Changes to a minibinder against a GIY-YIG nuclease family protein

The target is a GIY-YIG nuclease family protein from Rhodohalobacter.

Target sequence: MGMKRNRHIYHVYILTNRHHTVLYIGMTGKGLFRIKEHIDKVNPGFIKKYNVNKLIYMERFTEVTDAIAREKQLKKWSRKKKEWLIGKDNPEWENLFLKYTKSN

Starting minibinder: EEEEDEPITFEFPGSATVTARPGDSPETSIDAAEAAIDAFREAVAAGASRRRLRRMRRKLRRLLRRLRRLGDPRYRRVRRRIRRIL

In silico complex, binder last:
């Protein structure tokens, strides 16, 4: 009924490595499954080396322009402010890929 | 120095950053330092300006001073690698 909204859903997301030292901010118009494929494509030699593929934060948008503006905003934020944002919804920095795939 | 206690953030040519903090474990500190070296090498490969590379070298010098002060022998290799690119 309204459940298939991923075609018109945009995500701004934050990835990290296992040591939580690297933060990567991105945006996609694909669903959660597609974010994993996206990570595989944007993991060049160095990112692949450090496994910057742990999804720790997502925001949903229905308008691409809002998602773009948010992505730009987050990229300007200090590390401390990004960590504050992550901690509001995901204080344990759980890998959201594992959470979503297990809740099926 | 007042800046030695502050996080040091290195920017990659893409959308990634790495942050090294003085309170991190030795394993985490080594990981961050190696990523910082890689961020510099990627900036060189991407044709970053002399001004940008000079700024990154200053950050690497700050990181090197911190690792020397912390004194963990596990930092020896990564300190040597930083010195080579300074």
């Amino acid at each position: 009924m309204g459940m298939k909204r991923n075609r018109h859903i945009y995500h701004v997301y934050i990835l990290t490595n296992r040591h939580h030292t690297v933060l990567y901010i991105g945006m996609t118009g694909k669903g959660l499954f597609r974010i994993k494929e996206h990570i595989d494509k944007v993991n060049p030699g160095f990112i692949k080396k450090y496994n910057v593929n742990k999804l720790i934060y997502m925001e949903r948008f229905t308008e691409v322009t809002d998602a773009i503006a948010r992505e730009k905003q987050l990229k300007k934020w200090s590390r401390k402010k990004k960590e504050w944002l992550i901690g509001k919804d995901n204080p344990e920095w759980e890998n959201l890929f594992l959470k979503y795939t297990k809740s099926n | 120095e007042e800046e030695e206690d502050e996080p040091i953030t290195f920017e990659f040519p893409g959308s990634a950053t790495v942050t090294a903090r003085p309170g991190d474990s030795p394993e985490t500190s080594i990981d961050a330092a190696e990523a910082a070296i890689d961020a510099f090498r990627e900036a060189v490969a991407a044709g970053a300006s002399r001004r940008r590379l000079r700024r990154m070298r200053r950050k690497l010098r700050r990181l090197l001073r911190r690792l020397r002060r912390l004194g963990d022998p596990r930092y020896r290799r990564v300190r040597r690698r930083i010195r080579r690119i300074l």

All structures and outcomes here are computed rather than measured, and real binding may differ.

Would you expect Phe12Arg, in the binder's first strand, to be beneficial, detrimental or neutral? It is predicted to be strongly detrimental. Phe12 rests against the target's Phe46, and with arginine there the binder can no longer be placed reliably on the target. A charged group is probably a poor substitute beside that aromatic ring. The starting design remains the incumbent, the best so far and the one each change is made on.

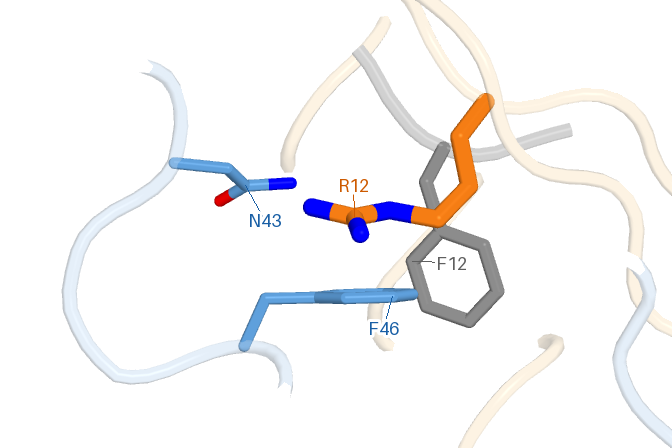
Phe12Arg is shown with the old side chain in gray, the new one in orange, and the target's Asn43 and Phe46 in blue. Here and below, any dashes link polar atoms that lie close in one sampled model; the text goes by what most predictions agree on, which may be fewer bonds.

Is it true that Arg21Ala, in a binder loop, would leave binding unaffected? Yes, predicted binding is essentially the same. Arg21 only grazes the target's Arg79 and Glu83, and alanine makes no lasting contact, so there seems to be little to lose in this design. The incumbent keeps its arginine.

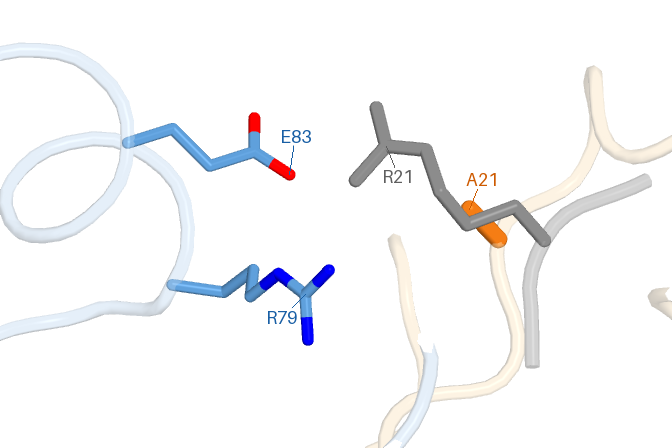
Arg21Ala is shown with the target's Arg79 and Glu83.

Does Val18Met, in the second strand, strengthen the binder's hold? No, modelled binding gets much weaker, and valine stays. Both side chains lie against the target's Thr21 and Val22, so the contacts do not explain the loss. Possibly the long, flexible methionine fits this spot less well than compact valine.

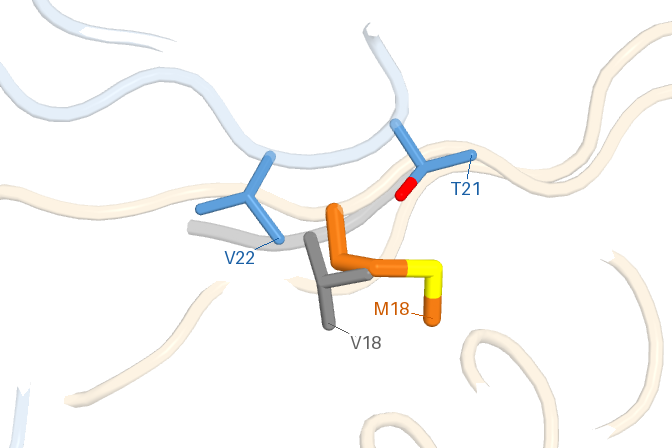
Val18Met is shown with the target's Thr21 and Val22.

Can you tell whether Ala35Ile, in the binder's first helix, improves or worsens binding? It improves predicted binding. Alanine touches only the target's Tyr50, whereas isoleucine also reaches its Val22. Covering more of this nonpolar surface plausibly outweighs the loss of a hydrogen bond between binder Thr28 and target His19. This mutant becomes the incumbent.

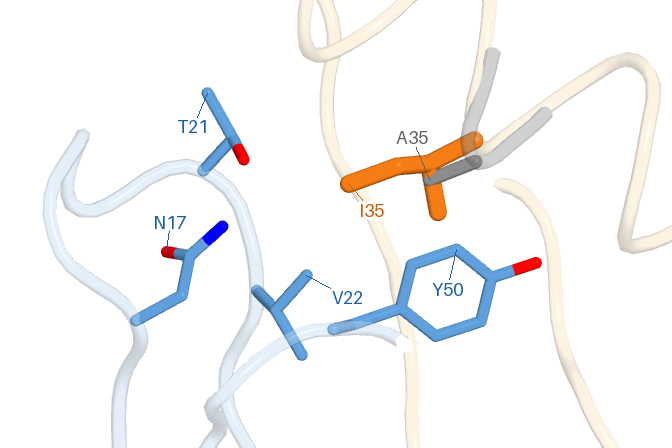
Ala35Ile is shown with the target's Asn17, Thr21, Val22 and Tyr50.

Which word fits Val18Leu, back in the second strand: beneficial, detrimental or neutral? Neutral, by the prediction. Leucine keeps valine's contacts with the target's Thr21 and Val22. Elsewhere, binder Thr28 settles against target His19, while binder Phe12 leaves target Tyr50 and binder Asp31 loses its hydrogen bonds to target Asn17 and Thr21. These shifts bring no apparent net advantage, and leucine is not carried forward.

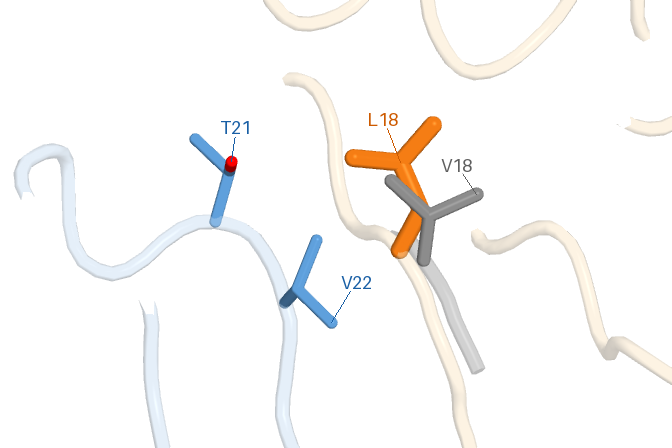
Val18Leu is shown with the target's Thr21 and Val22.

Would binding be unaffected by Thr28Leu, in the first helix? No, it is predicted to drop sharply, and the incumbent stands. Threonine now only brushes the target's His19 and Thr21, while leucine presses on His19. Binder Ala16 gains contact with target Tyr24, but binder Asp31 loses its hydrogen bond to target Asn17. Leucine may be too bulky here, though the contacts alone hardly account for so large a drop.

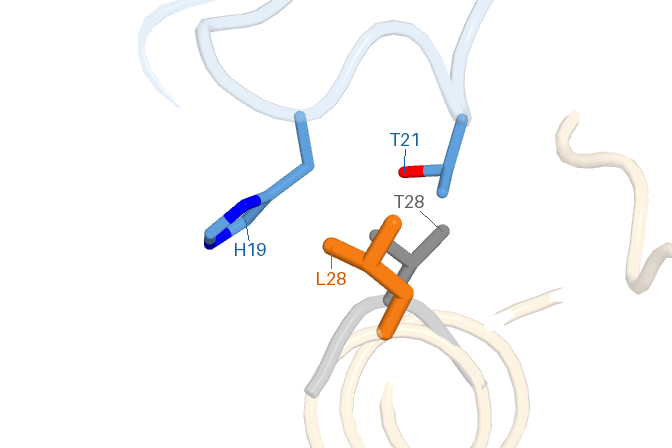
Thr28Leu is shown with the target's His19 and Thr21.

Does Val18Ile give the binder a firmer grip? No, the predicted grip weakens. Isoleucine keeps contact with the target's Val22 but loses Thr21, and binder Phe12 comes away from target Tyr50. Isoleucine has the same atoms as the tolerated leucine, which suggests that shape matters at this strand position as well as size. Valine is retained.

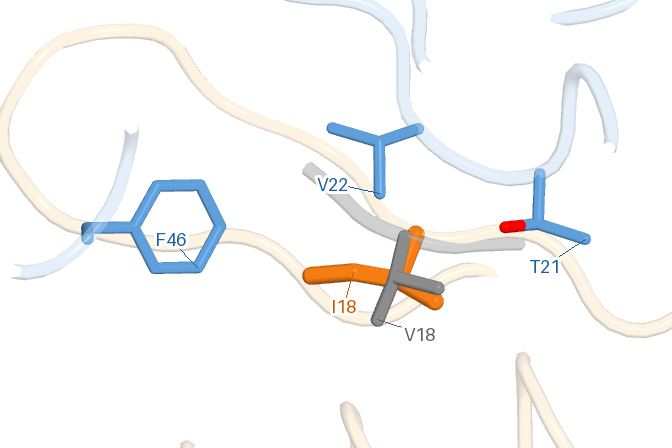
Val18Ile is shown with the target's Thr21, Val22 and Phe46.

Will Ala16Val, also in the second strand, improve or worsen binding? It worsens modelled binding and is set aside. Alanine sits against the target's Phe46, while valine meets Tyr24 instead. Binder Ile35 and Ala39 pick up contact with Phe46, but binder Phe12 loses target Tyr50, and binder Val18 loses target Thr21 and Val22. The branched side chain appears to disturb how its neighbours sit on the target.

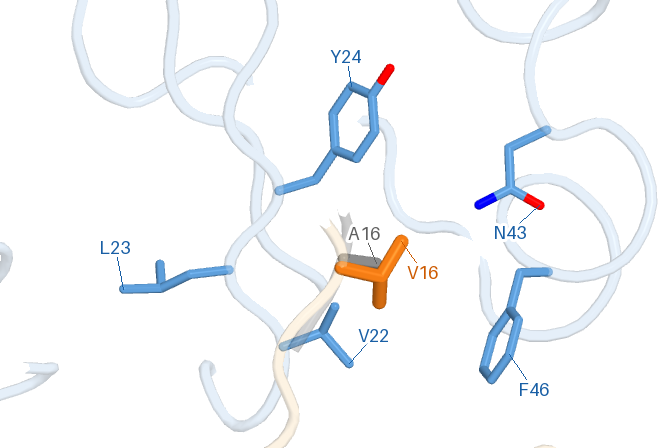
Ala16Val is shown with the target's Val22, Leu23, Tyr24, Asn43 and Phe46.

Is Ala16Trp beneficial, detrimental or neutral? The prediction is neutral, so alanine stays. Tryptophan spans the target's Tyr24 and Phe46, and binder Thr28 regains its hydrogen bond to target His19. Binder Phe12, however, loses target Phe46 and Tyr50, so one ring may simply be standing in for another. Size alone evidently cannot explain the result with valine.

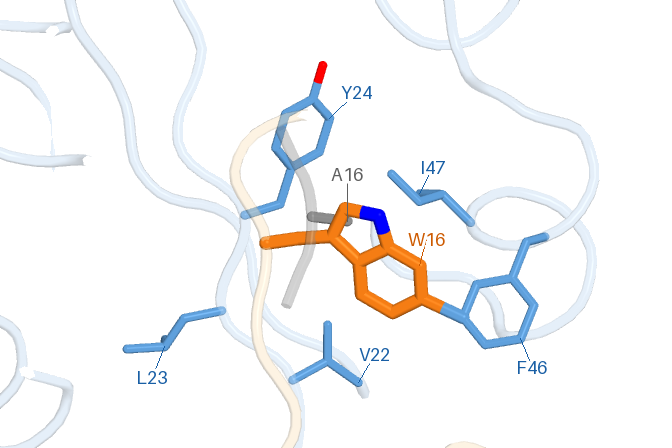
Ala16Trp is shown with the target's Val22, Leu23, Tyr24, Phe46 and Ile47.

Is it true that Thr28Val would make no difference to binding? No, binding is predicted to rise. Valine replaces threonine's hydroxyl with a methyl, and a glancing touch on the target's His19 becomes close contact. Binder Arg21 gains a hydrogen bond to the His19 backbone, although binder Asp31 gives up those to target Asn17 and Thr21. Since leucine also reaches His19 yet fares badly, this helix position seems to suit a nonpolar side chain of about threonine's size. The incumbent now carries Thr28Val/Ala35Ile.

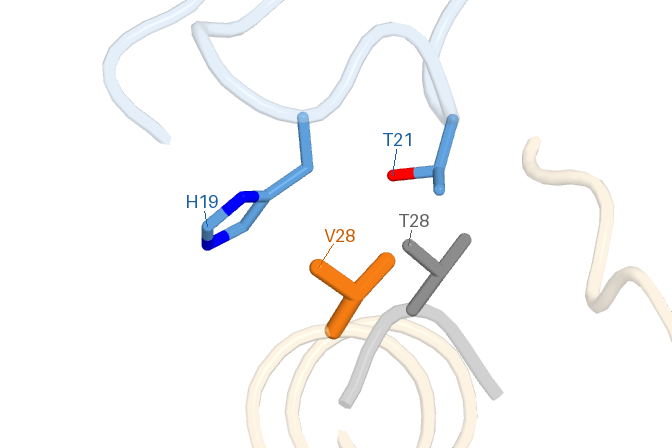
Thr28Val is shown with the target's His19 and Thr21.

Does Phe12Leu strengthen the binder's hold on the target? No, computed binding stays roughly where it was. Phenylalanine lies against the target's Phe46 and Tyr50, and leucine against its Val22 and Phe46. Binder Ala16 gains target Tyr24, and binder Asp31 recovers its hydrogen bonds to target Asn17 and Thr21, while binder Arg21 loses its bond to the target's His19 backbone. Set beside the arginine result, this suggests that position 12 needs a hydrophobic side chain, though not necessarily a ring. The incumbent keeps phenylalanine.

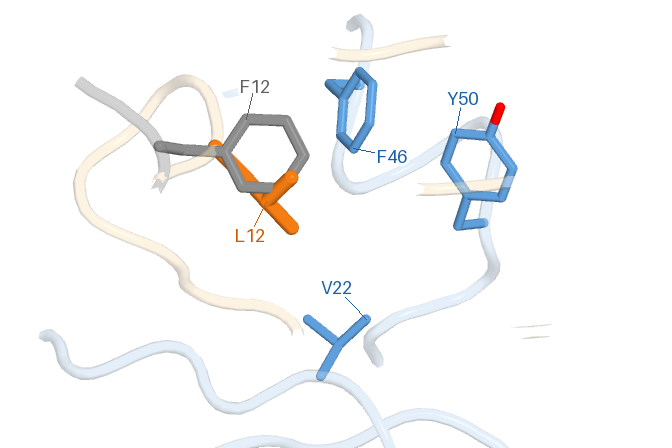
Phe12Leu is shown with the target's Val22, Phe46 and Tyr50.

Can you say whether Asp38Pro, in the first helix, helps or harms binding? It harms predicted binding greatly and is dropped. Aspartate forms a salt bridge with the target's Lys49 and both touches and hydrogen-bonds to its Tyr50. Proline keeps only the touch. Binder Ala16 gains target Tyr24, but binder Arg21 lets go of the target's His19 backbone. The lost polar contacts are a likely cause, and proline, which lacks a backbone amide hydrogen, may also distort the helix.

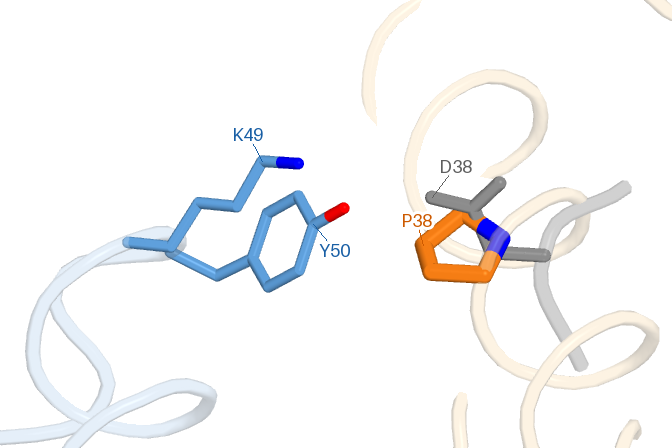
Asp38Pro is shown with the target's Lys49 and Tyr50.

Would Ser15Gly, in the second strand, leave binding as it is? No, modelled binding rises. Serine hydrogen-bonds to the backbone of the target's Ile25, partly through its own backbone, and leans on target Lys75. Glycine has no persistent contact at all. Meanwhile binder Ala16 gains target Tyr24, and binder Glu27 slips off target His19. The contacts do not readily explain the gain, although glycine's flexibility may let the neighbouring Ala16 settle better. Ser15Gly joins the incumbent.

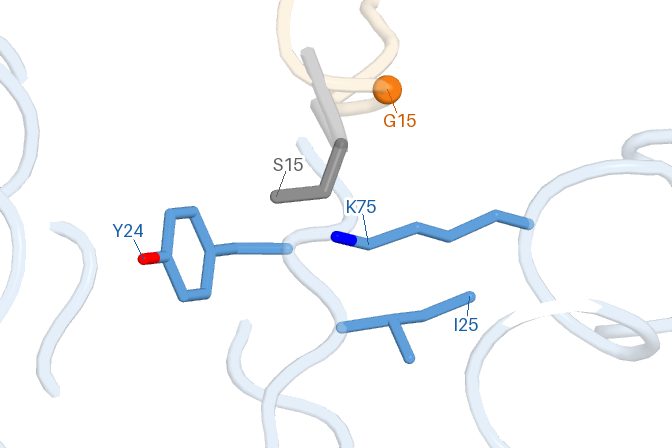
Ser15Gly is shown with the target's Tyr24, Ile25 and Lys75.

Does Val18Thr tighten the hold? No, the predicted hold loosens, and valine remains. Threonine has nearly valine's shape, yet it only skims the target's Thr21 and Val22. Binder Arg21 gains a hydrogen bond to the backbone of target His20, and binder Glu27 returns to target His19, but these apparently do not make up for putting a hydroxyl into a nonpolar contact.

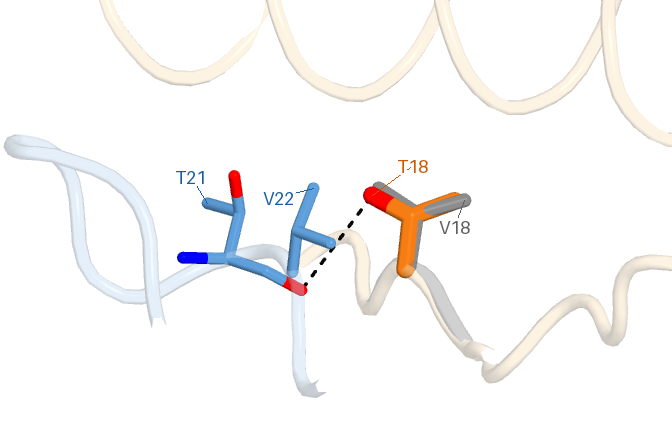
Val18Thr is shown with the target's Thr21 and Val22.

Does Thr19Ile, one step along that strand, improve or worsen binding? Neither, as it looks neutral in the prediction. Both residues share a main-chain hydrogen bond with the target's Thr21 and rest against its Arg79. Isoleucine adds contact with Thr21 while binder Ala32 loses it, perhaps an even trade, and binder Arg21 gains a hydrogen bond to the target's His20 backbone. The incumbent keeps threonine.

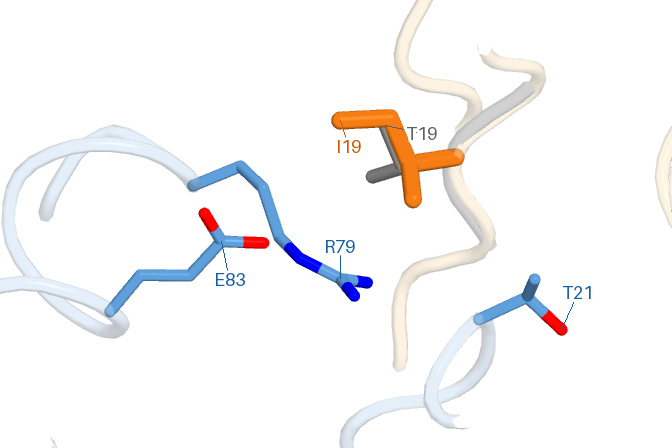
Thr19Ile is shown with the target's Thr21, Arg79 and Glu83.

Would you call Thr19Asp beneficial, detrimental or neutral? It is predicted to be detrimental and is not kept. Aspartate preserves the main-chain bond to the target's Thr21 and the contact with its Arg79, even forming a salt bridge with that arginine. But it also places a negative charge near target Glu83. That repulsion, perhaps with the cost of drawing a carboxylate away from water, seems to outweigh the attraction.

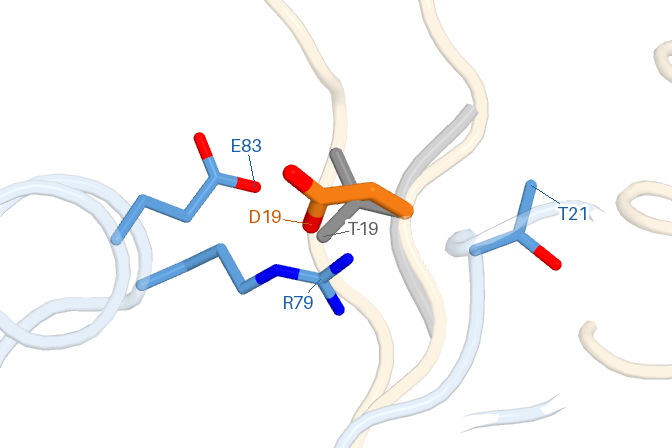
Thr19Asp is shown with the target's Thr21, Arg79 and Glu83.

Is it true that Gly14Asp, in the loop between the binder's strands, would leave binding unaffected? No, binding is expected to drop, so glycine stays. Glycine only just reaches the target's Lys75, whereas aspartate forms a hydrogen bond to its Asn43. That added contact does not explain a loss. The loop may need a backbone shape that glycine adopts more easily.

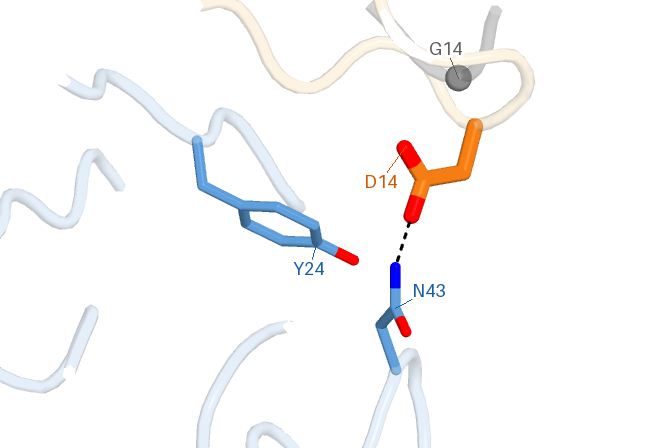
Gly14Asp is shown with the target's Tyr24 and Asn43.

The best design overall is therefore Ser15Gly/Thr28Val/Ala35Ile. It is predicted to bind far better than the starting design, and its interface is modelled with confidence.

Final sequence: EEEEDEPITFEFPGGATVTARPGDSPEVSIDAAEIAIDAFREAVAAGASRRRLRRMRRKLRRLLRRLRRLGDPRYRRVRRRIRRIL

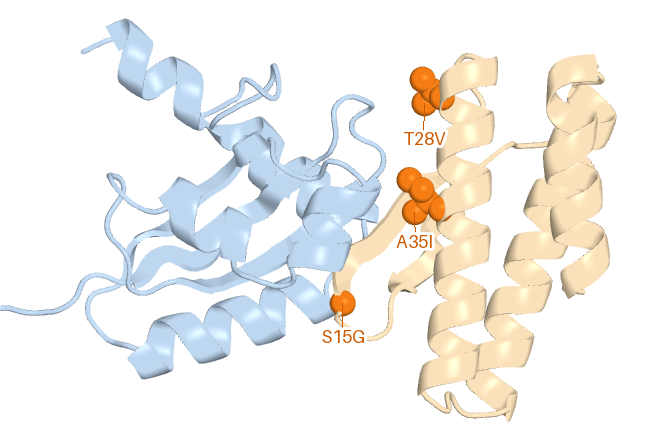
The final complex is shown with the target in pale blue, the binder in pale orange, and the changes Ser15Gly/Thr28Val/Ala35Ile as orange spheres.

What, then, does this target want from a binder? The predictions favor a strand paired with the target's own, through backbone hydrogen bonds from binder Thr17 and Thr19 to target Leu23 and Thr21. Around it they favor nonpolar side chains: phenylalanine or leucine at binder position 12 against target Phe46, alanine at 16 against target Tyr24 and Phe46, with tryptophan tolerated, and valine at 18 against target Thr21 and Val22, with leucine tolerated. Uncharged threonine or isoleucine serves at 19, and glycine does best of the residues tried at 14 and 15.

Along the binder's helix, the predictions favor compact valine at 28 against target His19, the larger isoleucine at 35 across target Val22 and Tyr50, and aspartate at 38 facing target Lys49 and Tyr50. Binder Glu27 also forms a modelled salt bridge with target Arg18, though no mutant tests its worth.

The predictions argue against arginine at binder position 12, aspartate at 14 or 19, valine at 16, leucine at 28, proline at 38, and methionine, isoleucine or threonine at 18. On this surface they favor well-fitted nonpolar contact, and an added hydrogen bond or salt bridge is no guarantee of a better design.